# Mutating a minibinder against a HicA toxin

Our target was a bacterial addiction module toxin of the HicA family.

Target sequence: MPSIPRRVIEASLLIKGFVKEDGTHHCYFHHEYKGKRTGSYTYTSHGSGFKEYDDNLLNQMKKQLRLKRFGEVRDLLKCPMTKDLYNEKLREDGLID

Starting binder: NKEEELIEKKRKTFKEYSGGKNEKEFEKLFKFLFKDEPELYEIIKKHAKSYEDFKELFKKIYL

The predicted pose of the binder on its target:
Amino acid sequence: MPSIPRRVIEASLLIKGFVKEDGTHHCYFHHEYKGKRTGSYTYTSHGSGFKEYDDNLLNQMKKQLRLKRFGEVRDLLKCPMTKDLYNEKLREDGLID
Amino acid sequence: NKEEELIEKKRKTFKEYSGGKNEKEFEKLFKFLFKDEPELYEIIKKHAKSYEDFKELFKKIYL
């Protein structure tokens, strides 16, 4: 599958209910629902070597994002998974109310 | 660097042209701002329920 640019990943997460926490080597994105952290998170790495994320890097995000299939990671970080659909998936899995 | 310069140009354009616009004018502005990032434009369109939402999402991404 084509790689996803880091900037698209970061923007998608911000649009979809994640809150950024920037650090020296990594930028963390923590999912929130009704003003509380849900436990879902991921991070992106600073630096020129991480400007695009291939399938291997994206697959590492699957467990952090608490998604069951790799295809859902790509759906969240690009299209078509919306903020509301992601919240619904977590609720269906019993991870949020 | 090149990415920071592009982002700063988008910030300046938004600041200069976002005031006092009707819906039609905002649509033209946002199409212009995202012409080089059509994937992001489509993602924002799916999440924005109004042009105020567009402005807030732009701020989250670029500011």
């Amino acid at each position: 599958m084509p790689s996803i640019p880091r900037r698209v990943i970061e923007a998608s997460l911000l649009i979809k209910g994640f809150v950024k926490e920037d650090g020296t080597h990594h930028c963390y994105f923590h999912h929130e629902y009704k003003g509380k952290r849900t436990g879902s998170y991921t991070y992106t790495s600073h630096g020129s070597g991480f400007k695009e994320y291939d399938d291997n890097l994206l697959n590492q995000m699957k467990k952090q994002l608490r998604l069951k299939r790799f295809g859902e990671v790509r759906d969240l970080l690009k299209c078509p998974m919306t903020k509301d659909l992601y919240n619904e998936k977590l609720r269906e899995d019993g991870l949020i109310d | 660097n090149k990415e920071e310069e592009l982002i700063e140009k988008k910030r300046k354009t938004f600041k200069e042209y976002s005031g006092g616009k009707n819906e039609k004018e905002f649509e033209k502005l946002f199409k212009f701002l995202f012409k080089d990032e059509p994937e992001l434009y489509e993602i924002i369109k799916k999440h924005a329920k109004s042009y105020e939402d567009f402005k807030e999402l732009f701020k989250k991404i670029y500011l």

Every structure and binding effect here was computed, so take them as plausible guesses rather than measurements.

## 1. K60→I

For binding to the target, K60→I was predicted to be detrimental. In the starting design, our first incumbent, K60 on helix 4 only grazed the target's L14. Isoleucine might seem a natural partner for leucine, but the mutant could not be placed reliably, leaving no contacts to explain the loss.

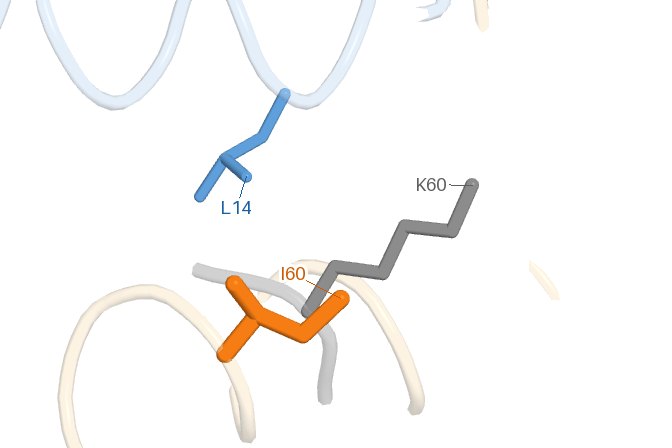
K60→I beside target L14, with the old side chain gray, the new one orange and the target blue. Dashes in these pictures mark polar contacts in a single prediction; the text follows the consensus of the predictions, so the two can differ.

## 2. E39→Q, I43→W, I44→E, H47→E

Under these helix 3 mutations, the modelled interface became far weaker. In the incumbent, E39 formed a salt bridge with target K78, while I43 and H47 rested against target I15. The mutant had no dependable pose. Bulk and charge around that hydrophobic residue may have hurt, but we could not single out one mutation.

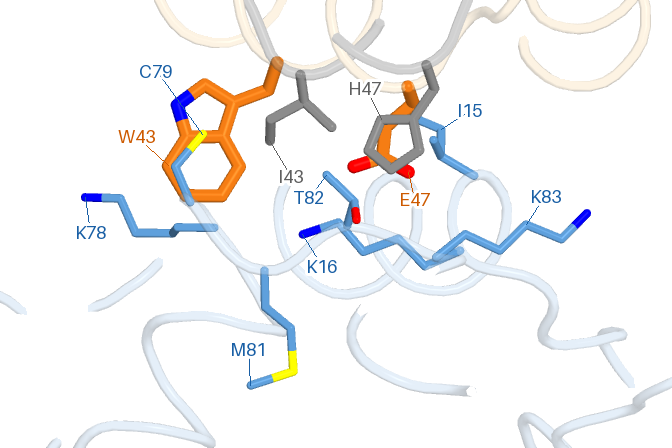
I43→W and H47→E, laid onto the incumbent's pose near target I15, K78 and K83.

## 3. I43→Y, H47→M, I61→Q, Y62→Q

In this mutant, predicted binding was greatly diminished. The binder's I43, H47 and I61 had gathered around target I15 from helices 3 and 4, and Y62 had hydrogen-bonded to target R7. No convincing complex emerged, perhaps because reshaping that cluster and adding polar glutamine spoiled the fit.

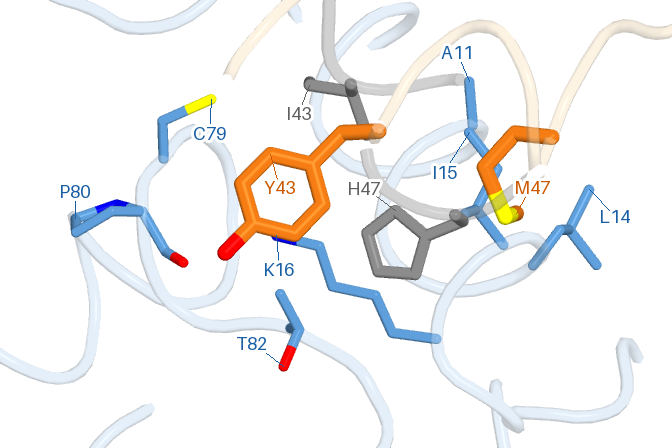
I43→Y and H47→M, overlaid on the incumbent's pose near target A11, I15 and T82.

## 4. E39→Y

With E39→Y, computed binding stayed about where it was. This helix 3 position exchanged a salt bridge to target K78 for packing against the same lysine. An aromatic ring can lie along lysine's carbon chain, which plausibly repaid the lost charge pair. The incumbent kept E39.

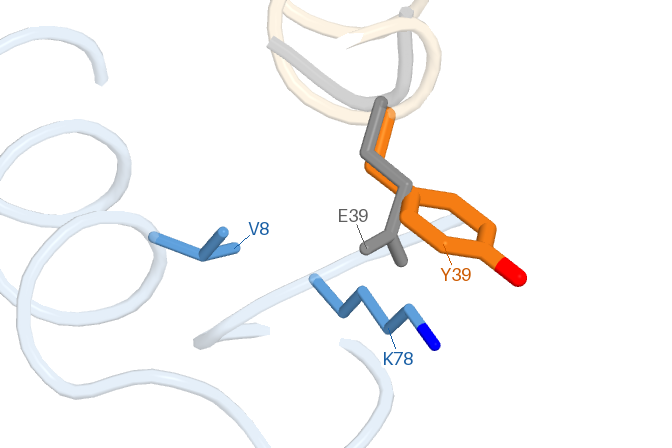
E39→Y beside target V8 and K78.

## 5. K60→Y

The K60→Y mutant was expected to bind far less avidly than the incumbent. Lysine had hardly reached target L14, and with tyrosine the binder's placement became uncertain. As with isoleucine, giving up a flexible, charged side chain may have been the cost.

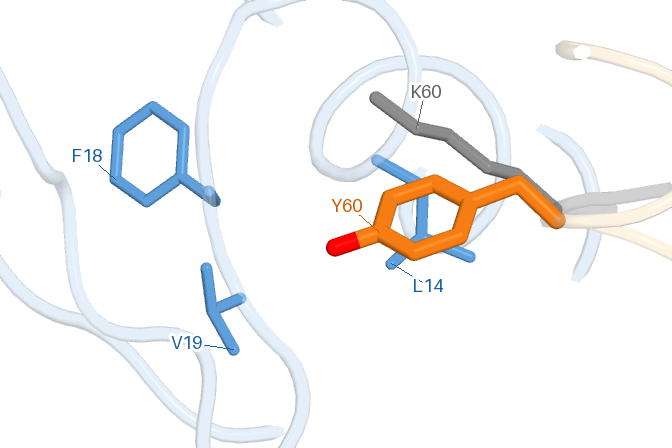
K60→Y, superimposed on the incumbent's pose near target L14, F18 and V19.

## 6. L40→I

Introducing L40→I greatly increased predicted affinity, and this mutant became the incumbent. Notice how small the change was: both isomers sat on helix 3 against target V8 and A11. But other binder residues gained contacts, with E3 reaching target R7, I43 reaching target S12, and I44 settling against target I15. Isoleucine branches closer to the backbone, which may have seated the helix more snugly.

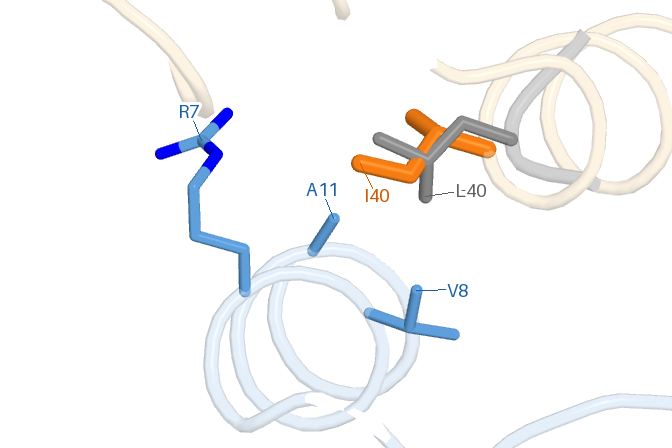
L40→I among target R7, V8 and A11.

## 7. Y62→W

For predicted binding, Y62→W was strongly detrimental. Tyrosine on helix 4 had both leaned on target R7 and hydrogen-bonded to it, whereas tryptophan kept only the packing. Either the missing hydroxyl or the larger ring could have been responsible.

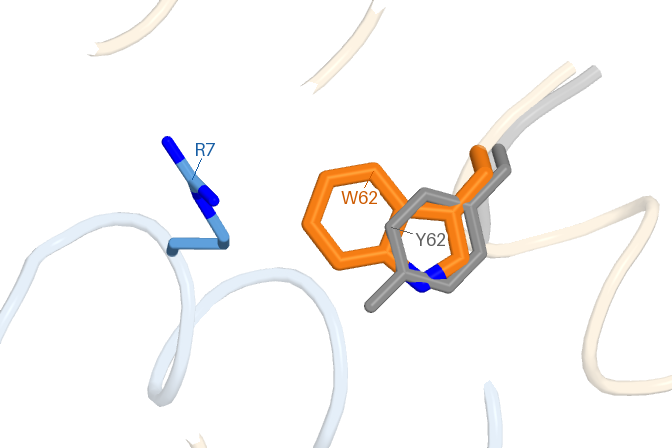
Y62→W next to target R7.

## 8. K60→R

Under K60→R, the modelled interface became neither clearly stronger nor weaker, so K60 stayed. Arginine lay against target L14 and hydrogen-bonded to its backbone, where lysine had only brushed past. The extra contacts bought nothing evident, though keeping the positive charge may explain why this mutation was tolerated.

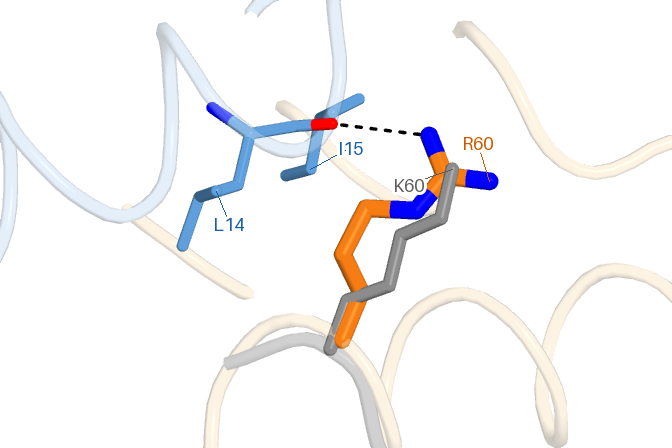
K60→R beside target L14 and I15.

## 9. F30→L, I40→L, I44→L, H47→N

Here, predicted binding was diminished. Binder position 30, on helix 2, had no lasting target contact either way. On helix 3, L44 and N47 kept their predecessors' partners, and nearby K49 even gained a salt bridge to target D84. However, returning to L40 came with lost packing on target V8 and S12. That reversal was the likeliest culprit, since isoleucine alone had helped so much.

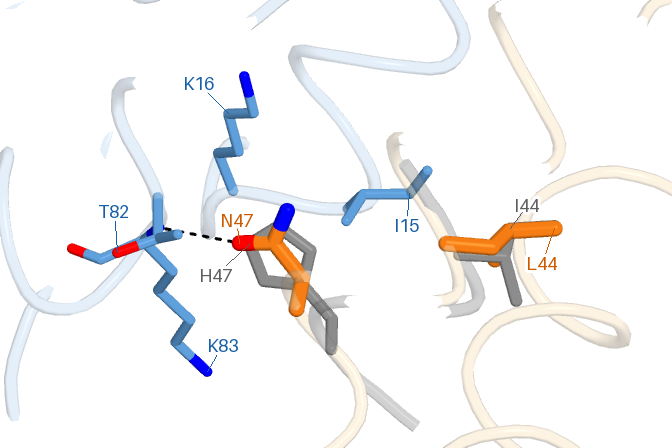
H47→N and I44→L near target I15, K16, T82 and K83.

## 10. I7→V, E37→K, E39→F, I44→W

When these mutations were made together, computed binding went down sharply. The binder's loop residue E37 had paired with target R7, and E39 with target K78, while I7 and I44 supplied packing. The mutant found no trustworthy pose. Removing both acids and putting lysine near an arginine probably hurt, although the bulky tryptophan could also have contributed.

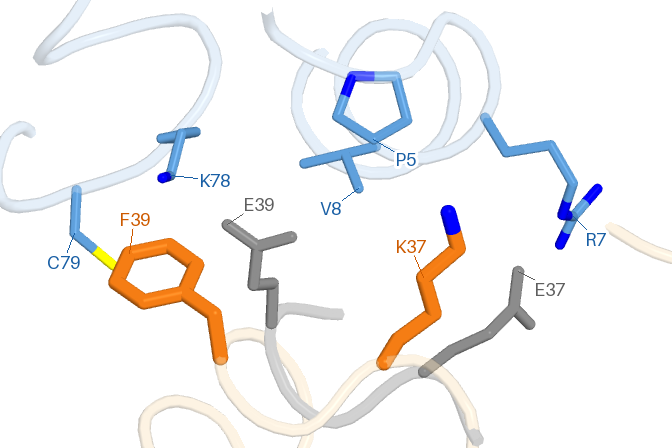
E39→F and E37→K, laid onto the incumbent's pose near target R7, V8 and K78.

## 11. H47→Y

The H47→Y mutant was predicted to bind much less avidly than the incumbent. Tyrosine still touched target I15, K16 and T82, but the backbone hydrogen bond moved from target K83 to P80. Meanwhile, the binder's I43 lost target S12 and I15, and E3 lost target R7, which I40 now touched. The longer side chain seemed to have nudged helix 3 out of its seat.

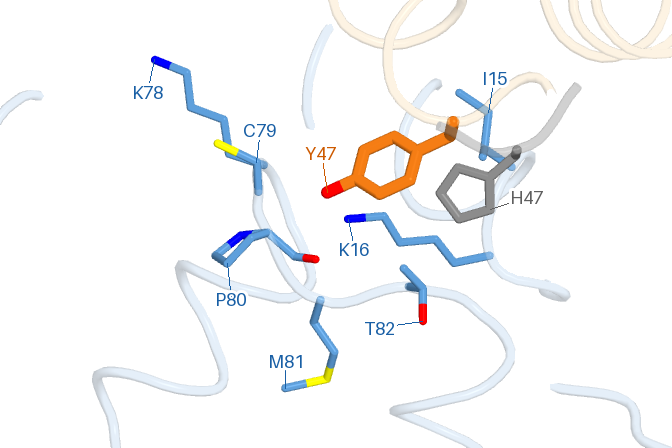
H47→Y among target I15, K16, P80 and T82.

## 12. K60→F

Introducing K60→F greatly decreased the expected affinity. Phenylalanine did make the contact with target L14 that lysine had scarcely managed, but the binder's I44 came away from target I15. Taken with isoleucine, tyrosine and arginine, this suggested that position 60 preferred a long, positive side chain to extra hydrophobic surface.

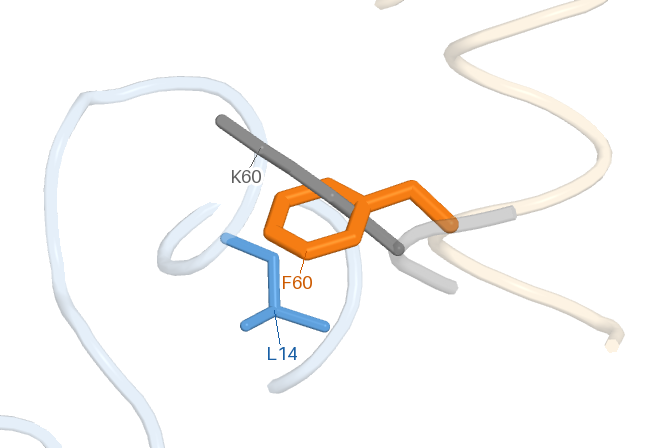
K60→F next to target L14.

## 13. L6→M, K46→N, H47→E, L57→F

For binding, this combination was predicted to be beneficial, and it became the incumbent. On helix 1, M6 reached target R7, where leucine had made no steady contact. On helix 3, N46 turned a glancing approach into packing on target C79 and a hydrogen bond to the target's P80 backbone. E47 let go of target K16 but kept I15, T82 and the K83 backbone bond, and F57 on helix 4 stayed on target I15.

Elsewhere, the binder's E3 and K49 gained salt bridges to target R7 and D84, respectively, while I44 lost its packing and Y62 its hydrogen bond. The new contacts presumably outweighed the losses, but no single mutation could claim the credit.

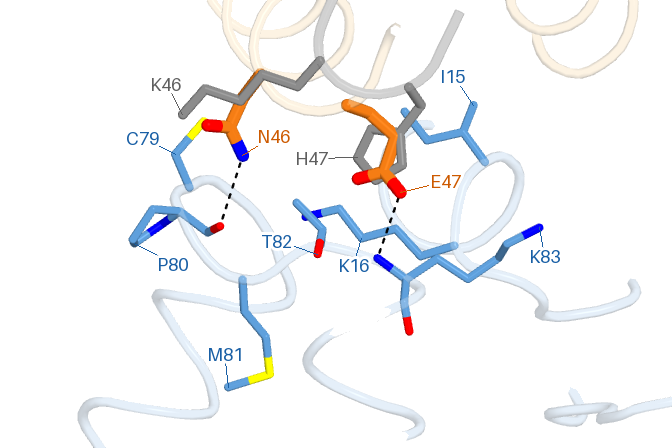
H47→E and K46→N near target I15, C79, P80 and K83.

## 14. E3→D, M6→D, E39→Y, E47→Y

Under these mutations, the predicted interface became far weaker. Both aspartates lost hold of target R7, perhaps being too short despite their complementary charge. Y39 gave up the salt bridge to target K78. Y47 gained contacts, including hydrogen bonds to target K16 and the K78 backbone, yet lost the bond to target K83, and its neighbors I40, I43 and N46 all shed packing. Tyrosine may again have displaced the helix.

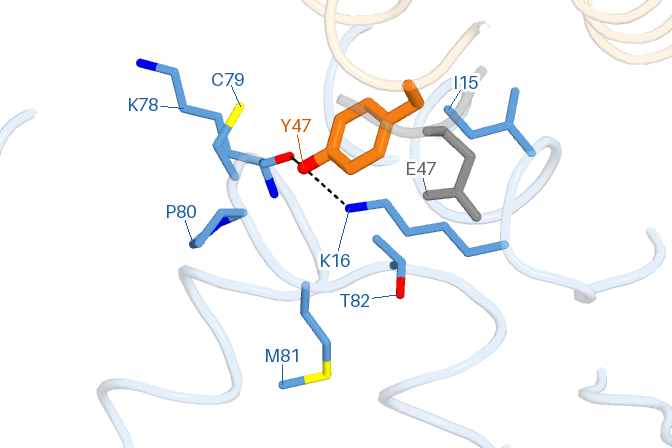
E47→Y among target I15, K16, K78 and P80.

## 15. E39→V, I40→D, I43→L, E47→Y

In this mutant, modelled binding was severely diminished. The incumbent's I40 had covered target V8 and A11, and I43 had touched target S12, I15, K78 and C79. No reliable pose remained. Aspartate on a nonpolar patch was one suspect, alongside the removal of E39's charge and the return of tyrosine at 47.

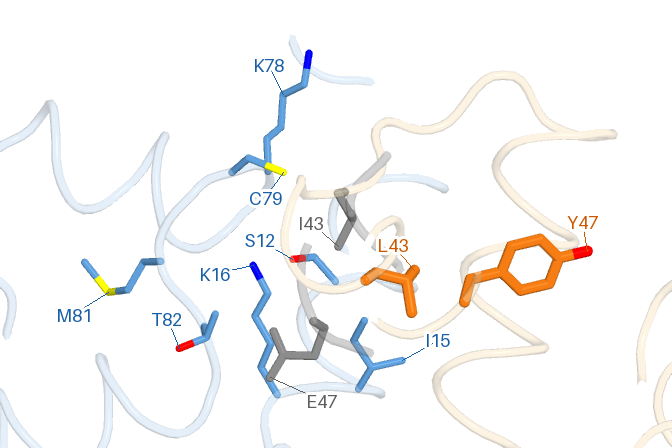
I43→L and E47→Y, overlaid on the incumbent's pose near target S12, I15 and K83.

## 16. I40→E, I43→Q, N46→V, E47→I

With these mutations, predicted binding fell steeply. They inverted the chemistry of helix 3: the packing residues I40 and I43 became polar, while N46 and E47, which had bonded to the target's backbone, became hydrophobic. That mismatch probably explained the loss, although the complex was too uncertain for us to read its contacts.

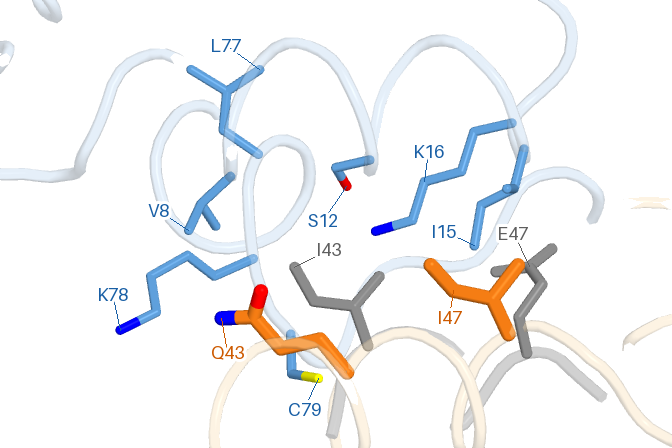
E47→I and I43→Q, superimposed on the incumbent's pose near target S12, I15 and C79.

## What the predictions favored

The best design carried L6→M, L40→I, K46→N, H47→E and L57→F. Its interface was confidently modelled, and it was predicted to bind far better than the start.

Final binder: NKEEEMIEKKRKTFKEYSGGKNEKEFEKLFKFLFKDEPEIYEIIKNEAKSYEDFKEFFKKIYL

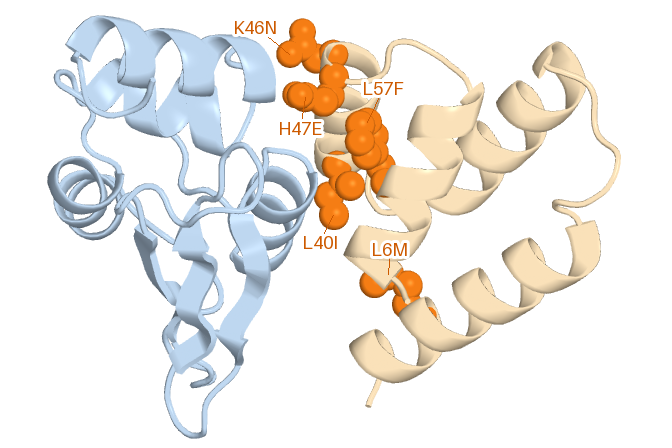
The final complex, with the target pale blue, the binder pale orange and the mutated side chains as orange spheres.

So what did this target want? The predictions favored a hydrophobic center, with the binder's I40, I43, F57 and I61 covering target V8, A11 and I15. Isoleucine over leucine at 40 was the clearest single gain.

Around that center, they favored complementary charges: binder E3 and E37 toward target R7, with M6 packed alongside, E39 toward target K78, and K49 toward target D84. Tyrosine at 39 was tolerated on its own. At binder positions 46 and 47, the best design used modest polar side chains that bonded to the backbone of target P80 and K83, though those arrived as part of a group.

The choices to avoid were tyrosine at 47, tryptophan at 62, and hydrophobic or aromatic replacements for the positive residue at 60. Combined mutations also argued, less directly, against acids at 40 and large aromatics at 43. Above all, the predictions did not reward a new contact that came at the expense of helix 3's packing at positions 40 and 43.